Researcher: The target is a DUF3791 domain-containing protein from Lachnospiraceae.

Target sequence: MATYISTVSEKRKNACAINLMRSMLIKFAQNHNLPFEEAMLQFAESSTYDMLFDFDTAVWKEGPDYLLDLYEDEIRSTHSIAM

Starting minibinder: SLLDQLKGIPEDSIDEFIDELRPELEKAAAESGGAITKREVITVLKAIKMAPTIYVADGSYAEAGITPQQFVLAVVNQIKNPDLRAATKRALGN

Structure prediction before any mutation:
Amino acid sequence: MATYISTVSEKRKNACAINLMRSMLIKFAQNHNLPFEEAMLQFAESSTYDMLFDFDTAVWKEGPDYLLDLYEDEIRSTHSIAM
Amino acid sequence: SLLDQLKGIPEDSIDEFIDELRPELEKAAAESGGAITKREVITVLKAIKMAPTIYVADGSYAEAGITPQQFVLAVVNQIKNPDLRAATKRALGN
Repeated sequence: MATYISTVSEKRKNACAINLMRSMLIKFAQNHNLPFEEAMLQFAESSTYDMLFDFDTAVWKEGPDYLLDLYEDEIRSTHSIAM
Repeated sequence: SLLDQLKGIPEDSIDEFIDELRPELEKAAAESGGAITKREVITVLKAIKMAPTIYVADGSYAEAGITPQQFVLAVVNQIKNPDLRAATKRALGN
């Protein structure tokens, strides 16, 4: 059934997205002197997280530096509003 | 305890784990009088759902003798909301 083929593709995309996020958050946590686990929770609140796991955005195909830039841009935007 | 179910659990079993955890956290939020928001519960569930895949991908945790259960607890310990942090620990049996 087409559902089984689609499910396998979605599992692969999901694994790619998580590994991309992991690579990005290692760098983010180091740059910001945060525990990695804190960075995980912070990112889970973000719109960048939502974009990454919306596979139609194709963000999951990008590199960790692209994802980091996207996330840092979001932080700068929300930080500017909070000031 | 629910946390004990993570012993040797591959990332394929995480969905069942989350399905058991979610109602406990939703109940805690409903009983909290606004101290715990639905958004905060969703955030915690997202982070915990990813933990097994990250644990397996990063061999340094297992090399250091850190169990999957300890890694999940490390994530929970970073929850800023103390009411949610406590509720999550209780739901995990800790």

Modeller: All structures and binding outcomes here are computed predictions, not measurements.

Researcher: The binder's loop residue D58 forms a salt bridge with target R22. Will the target be bound less tightly after D58→H?

Modeller: Yes, less tightly in the prediction, so the starting design remains the parent. H58 meets target F36 instead, and binder I54 also loses R22. A mostly neutral histidine is probably a poor partner for that arginine.

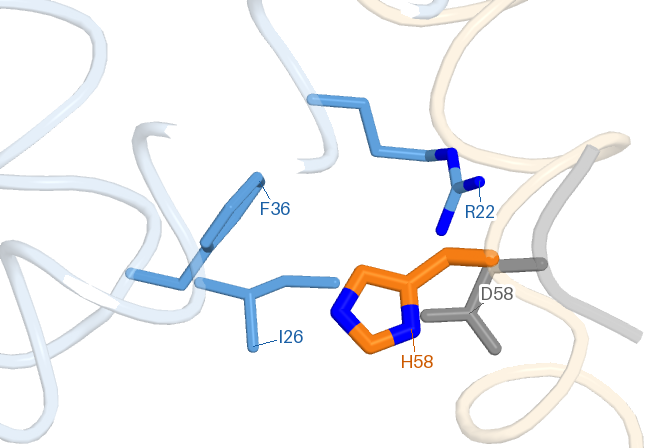
D58→H near target R22, I26 and F36, with the old side chain gray, the new one orange and target residues blue. Only one of the repeated predictions is pictured each time, with dashes for its possible hydrogen bonds; the text follows the consensus of the predictions, so the two can differ.

Researcher: Q78, in binder helix 5, lies against target P35, E37 and E38. Is Q78→M a gain-of-affinity mutation?

Modeller: No, predicted affinity is unchanged, and the parent stays. Methionine touches the same residues, suggesting that glutamine's polar amide is dispensable.

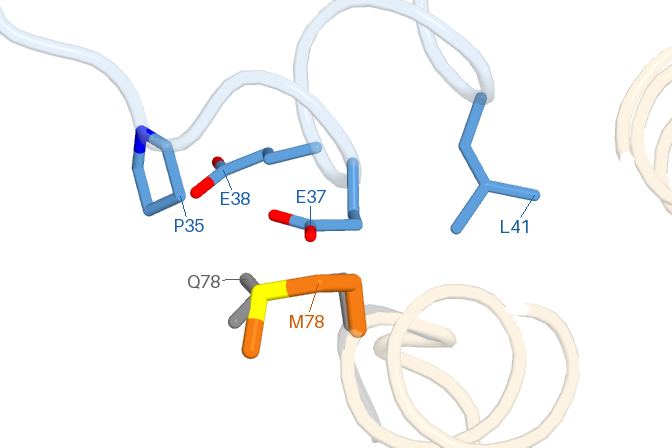
Q78→M beside target P35, E37, E38 and L41.

Researcher: The binder's loop residue I79 rests on target L41. Up, down or flat: how does I79→L affect binding?

Modeller: Down, by prediction, so I79 stays. Leucine still touches target L41, while binder A47 loses it and binder I54 gains target I18. The different branching may disturb the fit around L41.

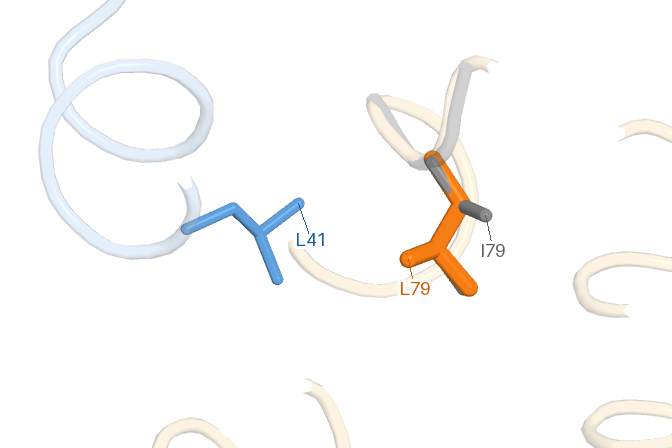
I79→L next to target L41.

Researcher: F71, in binder helix 5, contacts target E37. After F71→P, does binding go down?

Modeller: Yes, predicted binding falls sharply, and the mutant is dropped. Proline only grazes E37, and binder I79 loses target L41. Lacking a backbone amide hydrogen, proline probably distorts the helix.

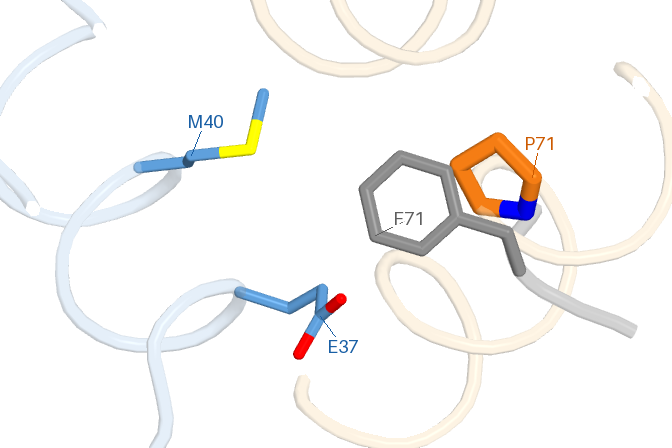
F71→P with target E37 and M40.

Researcher: A47, in binder helix 3, sits against target L41. Claim: the A47→L mutant and the parent bind about equally. True or false?

Modeller: False; the mutant is predicted to bind far worse and is discarded. Leucine reaches target M40, L41 and A44, but binder I54, A74 and V75 lose target M21, E37 and L41, respectively. The extra bulk seems to wedge the surfaces apart.

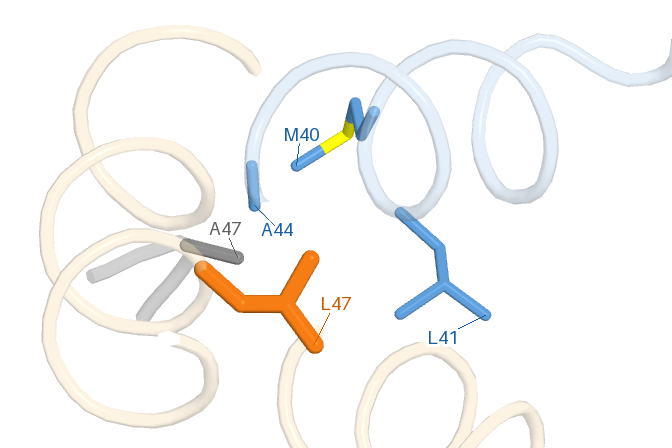
A47→L among target M40, L41 and A44.

Researcher: K46, in binder helix 3, lies along target A44 and Y49 and forms a salt bridge with D50. What's the verdict on K46→F?

Modeller: Unfavourable, with much weaker predicted binding, so K46 stays. The mutant cannot be placed reliably on the target, leaving its contacts unknown. Losing the charge that pairs with D50 is a plausible cause.

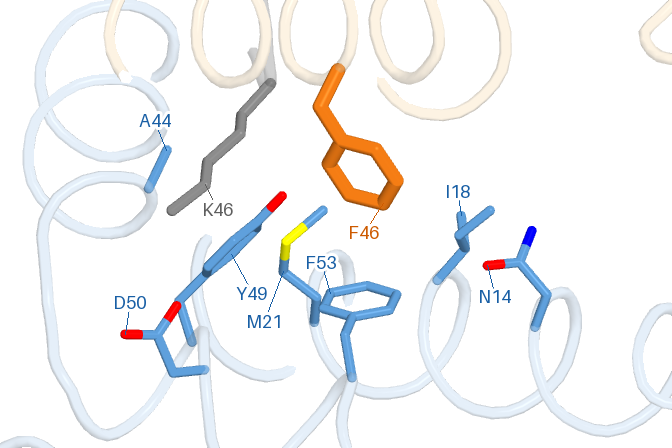
K46→F with target residues including A44, Y49 and D50.

Researcher: Will the target be bound less tightly after K46→E, which reverses the charge facing target D50?

Modeller: Yes, far less tightly by prediction, and the parent stands. No dependable bound arrangement emerges, but glutamate would be expected to repel D50.

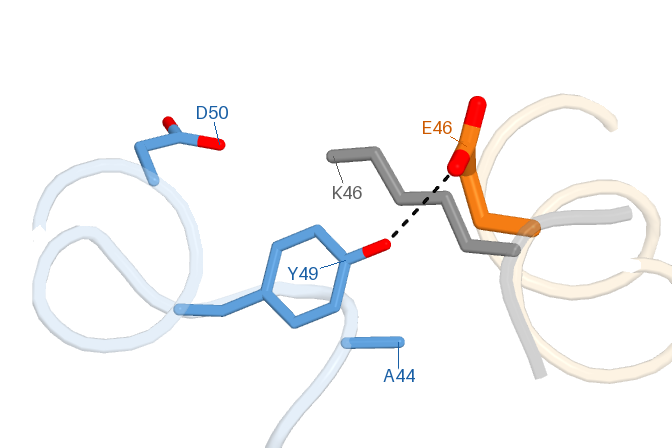
K46→E near target A44, Y49 and D50.

Researcher: Back to binder F71, which touches target E37. Does F71→L gain affinity?

Modeller: No, computed affinity is about the same, so F71 stays. Leucine keeps E37. Binder M50 trades target F53 for M40, F43 and A44, binder I54 loses M40, and binder R39 loses its hydrogen bond to the target's E45 backbone. Position 71 apparently needs no aromatic ring.

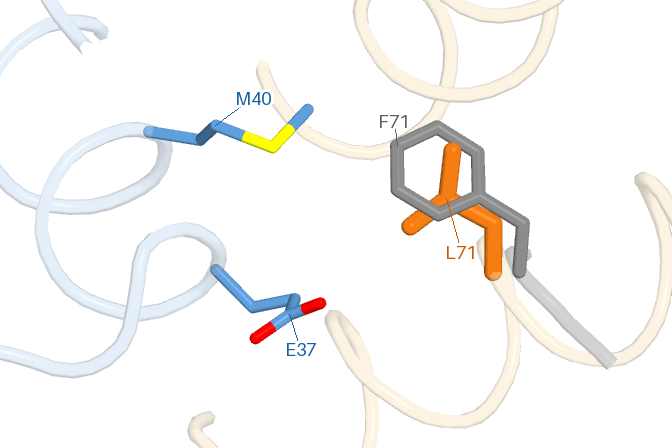
F71→L beside target E37 and M40.

Researcher: Up, down or flat: what does A47→F do, at the binder alanine against target L41?

Modeller: Down steeply in the prediction, so alanine stays. The ring contacts target M40 and L41, and binder E11 gains a hydrogen bond to target N14. However, binder R39, F71 and V75 lose target E45, E37 and L41, respectively. Crowding is again the likely reason.

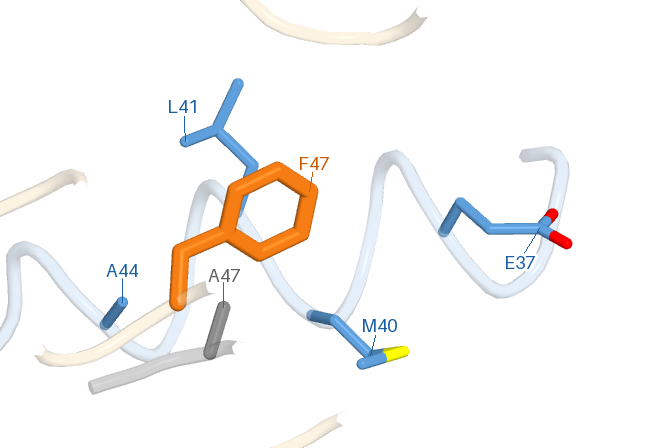
A47→F among target E37, M40, L41 and A44.

Researcher: A47→M/Y61→I changes that same alanine along with Y61 in binder helix 4, which brushes target F36 and E37. Does binding go down?

Modeller: Yes, modelled binding drops greatly, and neither mutation is kept. The complex is too uncertain to describe. Crowding at 47 would fit the leucine and phenylalanine results, but this pair cannot separate the two effects.

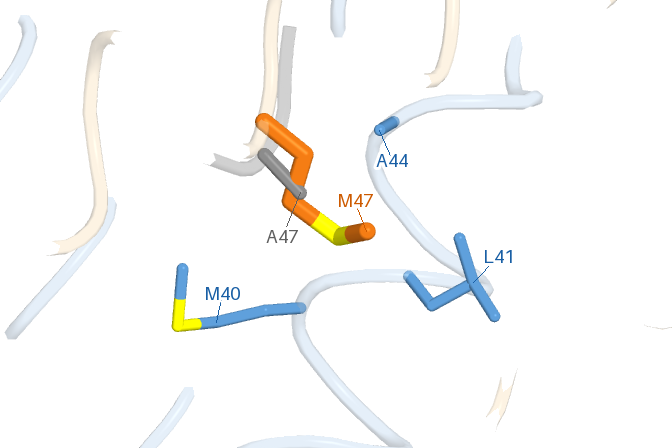
A47→M with target M40, L41 and A44.

Researcher: M50, in binder helix 3, contacts target M21, Y49 and F53. Claim: M50→W and the parent bind about equally. True or false?

Modeller: True, about equally in the prediction, so the parent stays. Tryptophan keeps those partners, adds target N14 and I18, and hydrogen-bonds to Y49. Binder I54 loses target M21 and binder R39 loses its bond to target E45, which may offset the gains.

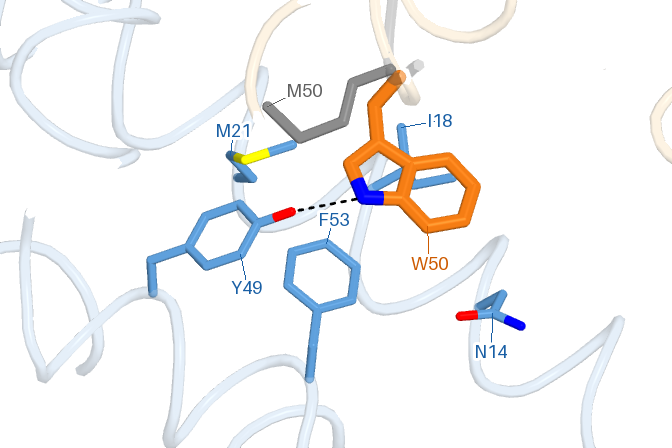
M50→W among target N14, I18, M21, Y49 and F53.

Researcher: The binder's loop residue K80 forms a salt bridge with target E38. What's the verdict on K80→H?

Modeller: Neutral. Predicted binding is unchanged, and K80 stays. Histidine hydrogen-bonds to E38, so a polar contact seems sufficient here.

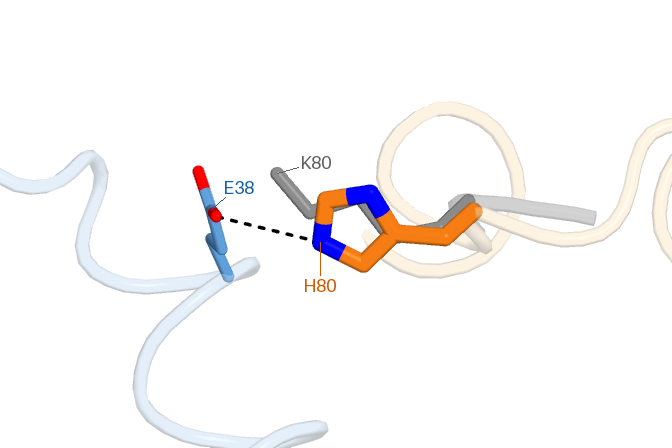
K80→H next to target E38.

Researcher: P52, in binder helix 3, has no consistent contact with the target. Will the target be bound less tightly after P52→T?

Modeller: No, more tightly by prediction, and this mutant becomes the parent. Threonine makes no lasting contact either, but binder M50 gains target M40 and A44, and binder A51 gains M40. Binder R39, M50 and F71 give up their interactions with target E45, F53 and E37, respectively. Removing proline may let helix 3 settle better against the target.

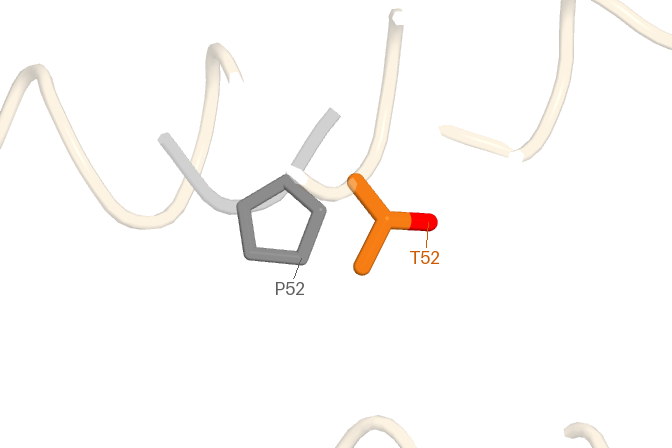
P52→T, with no target residue close enough to be drawn.

Researcher: Binder R39, in helix 3, now only skims target E45, while binder V75, in helix 5, rests on target E37 and L41. Does R39→H/V75→G gain affinity?

Modeller: No, it greatly reduces predicted affinity, and the pair is dropped. H39 has no persistent contact, and G75 hardly reaches E37 or L41. Glycine may leave a gap and loosen the helix, though neither mutation is tested alone.

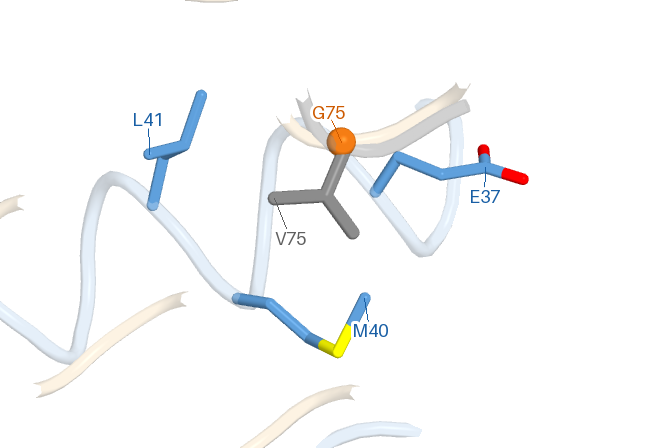
V75→G near target E37, M40 and L41.

Researcher: In this parent, binder Q78 touches target E37 and E38. Up, down or flat for Q78→I?

Modeller: Up, in the prediction, so it joins P52→T in the parent. Isoleucine keeps both contacts and adds target L41. Methionine, neutral in the earlier parent, did not add that contact, so shape may matter beyond hydrophobicity.

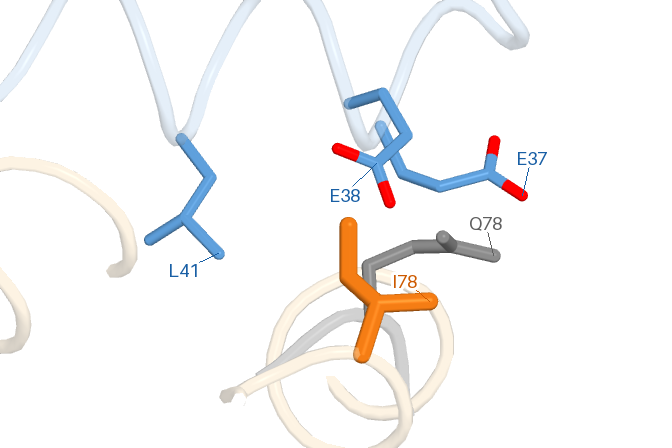
Q78→I beside target E37, E38 and L41.

Researcher: Binder K46 still lies against target Y49 and pairs with D50. After K46→M, does binding go down?

Modeller: Yes, computed binding goes far down, so lysine stays. The mutant's placement is too uncertain to give contacts. Methionine resembles lysine in shape but is uncharged, which strengthens the inference that the positive charge matters.

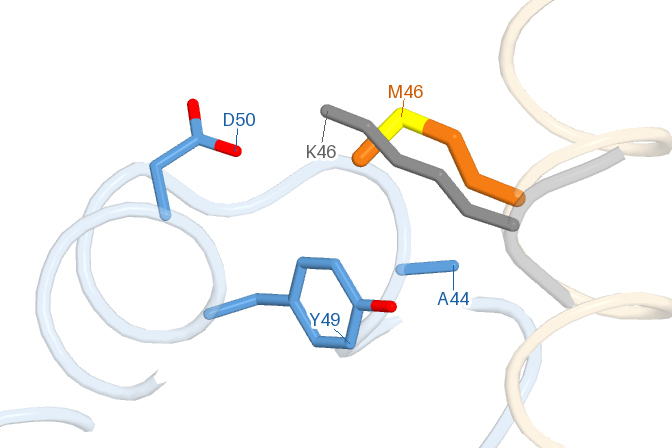
K46→M with target A44, Y49 and D50.

Researcher: Binder M50 now contacts target M21, M40, F43, A44 and Y49, while binder Y61 grazes target F36. Claim: M50→I/Y61→I and the parent bind about equally. True or false?

Modeller: False; the mutant is predicted to bind better and becomes the parent. I50 keeps the same partners, and I61 makes no regular contact. Binder E11 gains a hydrogen bond to target N14, and binder K46 regains target A44. The less flexible isoleucine may suit the hydrophobic patch facing position 50, but either mutation could be responsible.

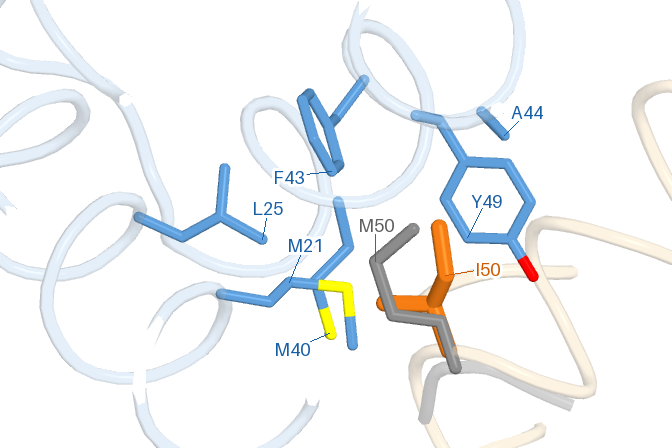
M50→I among target M21, L25, M40, F43, A44 and Y49.

Researcher: D12, in binder helix 2, brushes target K11, and binder F71 now rests on target F36 and M40. What's the verdict on D12→F/F71→Y?

Modeller: Neutral. Modelled binding is unchanged, so the parent stays. F12 finds no stable partner, Y71 keeps only M40, and binder E11 loses its bond to target N14. The contacts don't explain why these losses are tolerated.

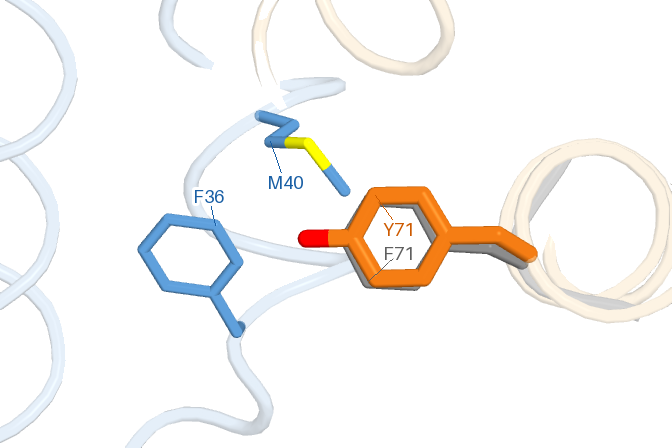
F71→Y beside target F36 and M40.

Researcher: A57, in binder helix 3, lightly touches target I18. Will the target be bound less tightly after A57→I?

Modeller: Yes, much less tightly by prediction, so alanine stays. Isoleucine presses against target I18 and R22, but binder E11, I50 and I54 lose target N14, F43 and M40, respectively. Its bulk probably shifts helix 3 on the hydrophobic patch.

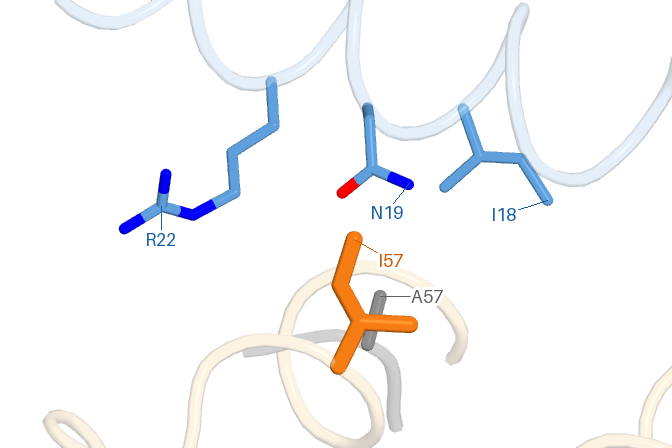
A57→I near target I18, N19 and R22.

Researcher: Which design is best overall?

Modeller: The one carrying M50→I/P52→T/Y61→I/Q78→I. It is predicted to bind far better than the starting design, and its interface is modelled with confidence.

Final sequence: SLLDQLKGIPEDSIDEFIDELRPELEKAAAESGGAITKREVITVLKAIKIATTIYVADGSIAEAGITPQQFVLAVVNIIKNPDLRAATKRALGN

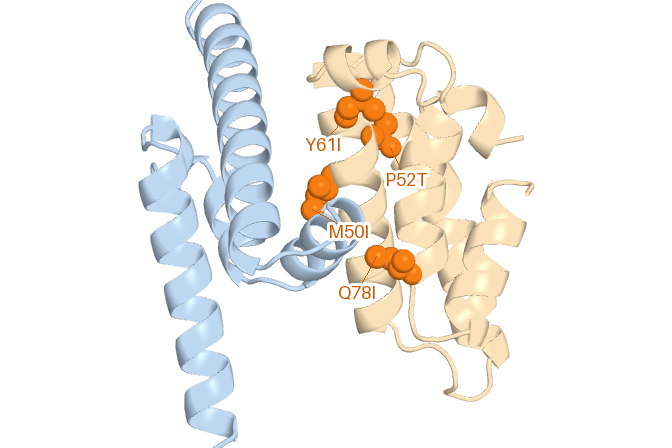
The final complex, with the target pale blue, the binder pale orange and the side chains that differ from the start as orange spheres.

Researcher: What does this target want from a binder?

Modeller: The predictions favour a closely fitted hydrophobic face with charged partners beside it. On binder helix 3, I50 covers target M21, M40, F43, A44 and Y49, while binder I54, never varied, meets target M21, R22, F36 and M40. On binder helix 5, F71, A74, V75 and I78 cover target F36, E37, E38, M40 and L41. Isoleucine is favoured at binder 78 and, over leucine, at 79, whereas 71 tolerates leucine or, in a double mutant, tyrosine.

They also favour lysine at binder 46, facing target D50, and aspartate over histidine at binder 58, facing target R22. At binder 80, a hydrogen bond to target E38 appears to be enough. Binder positions 47 and 57 do best as alanine, since larger side chains can add contacts at their neighbours' expense. The predictions argue against bulk at those two sites, losing the charge at 46, proline at helical positions 52 and 71 and, less certainly, glycine at 75.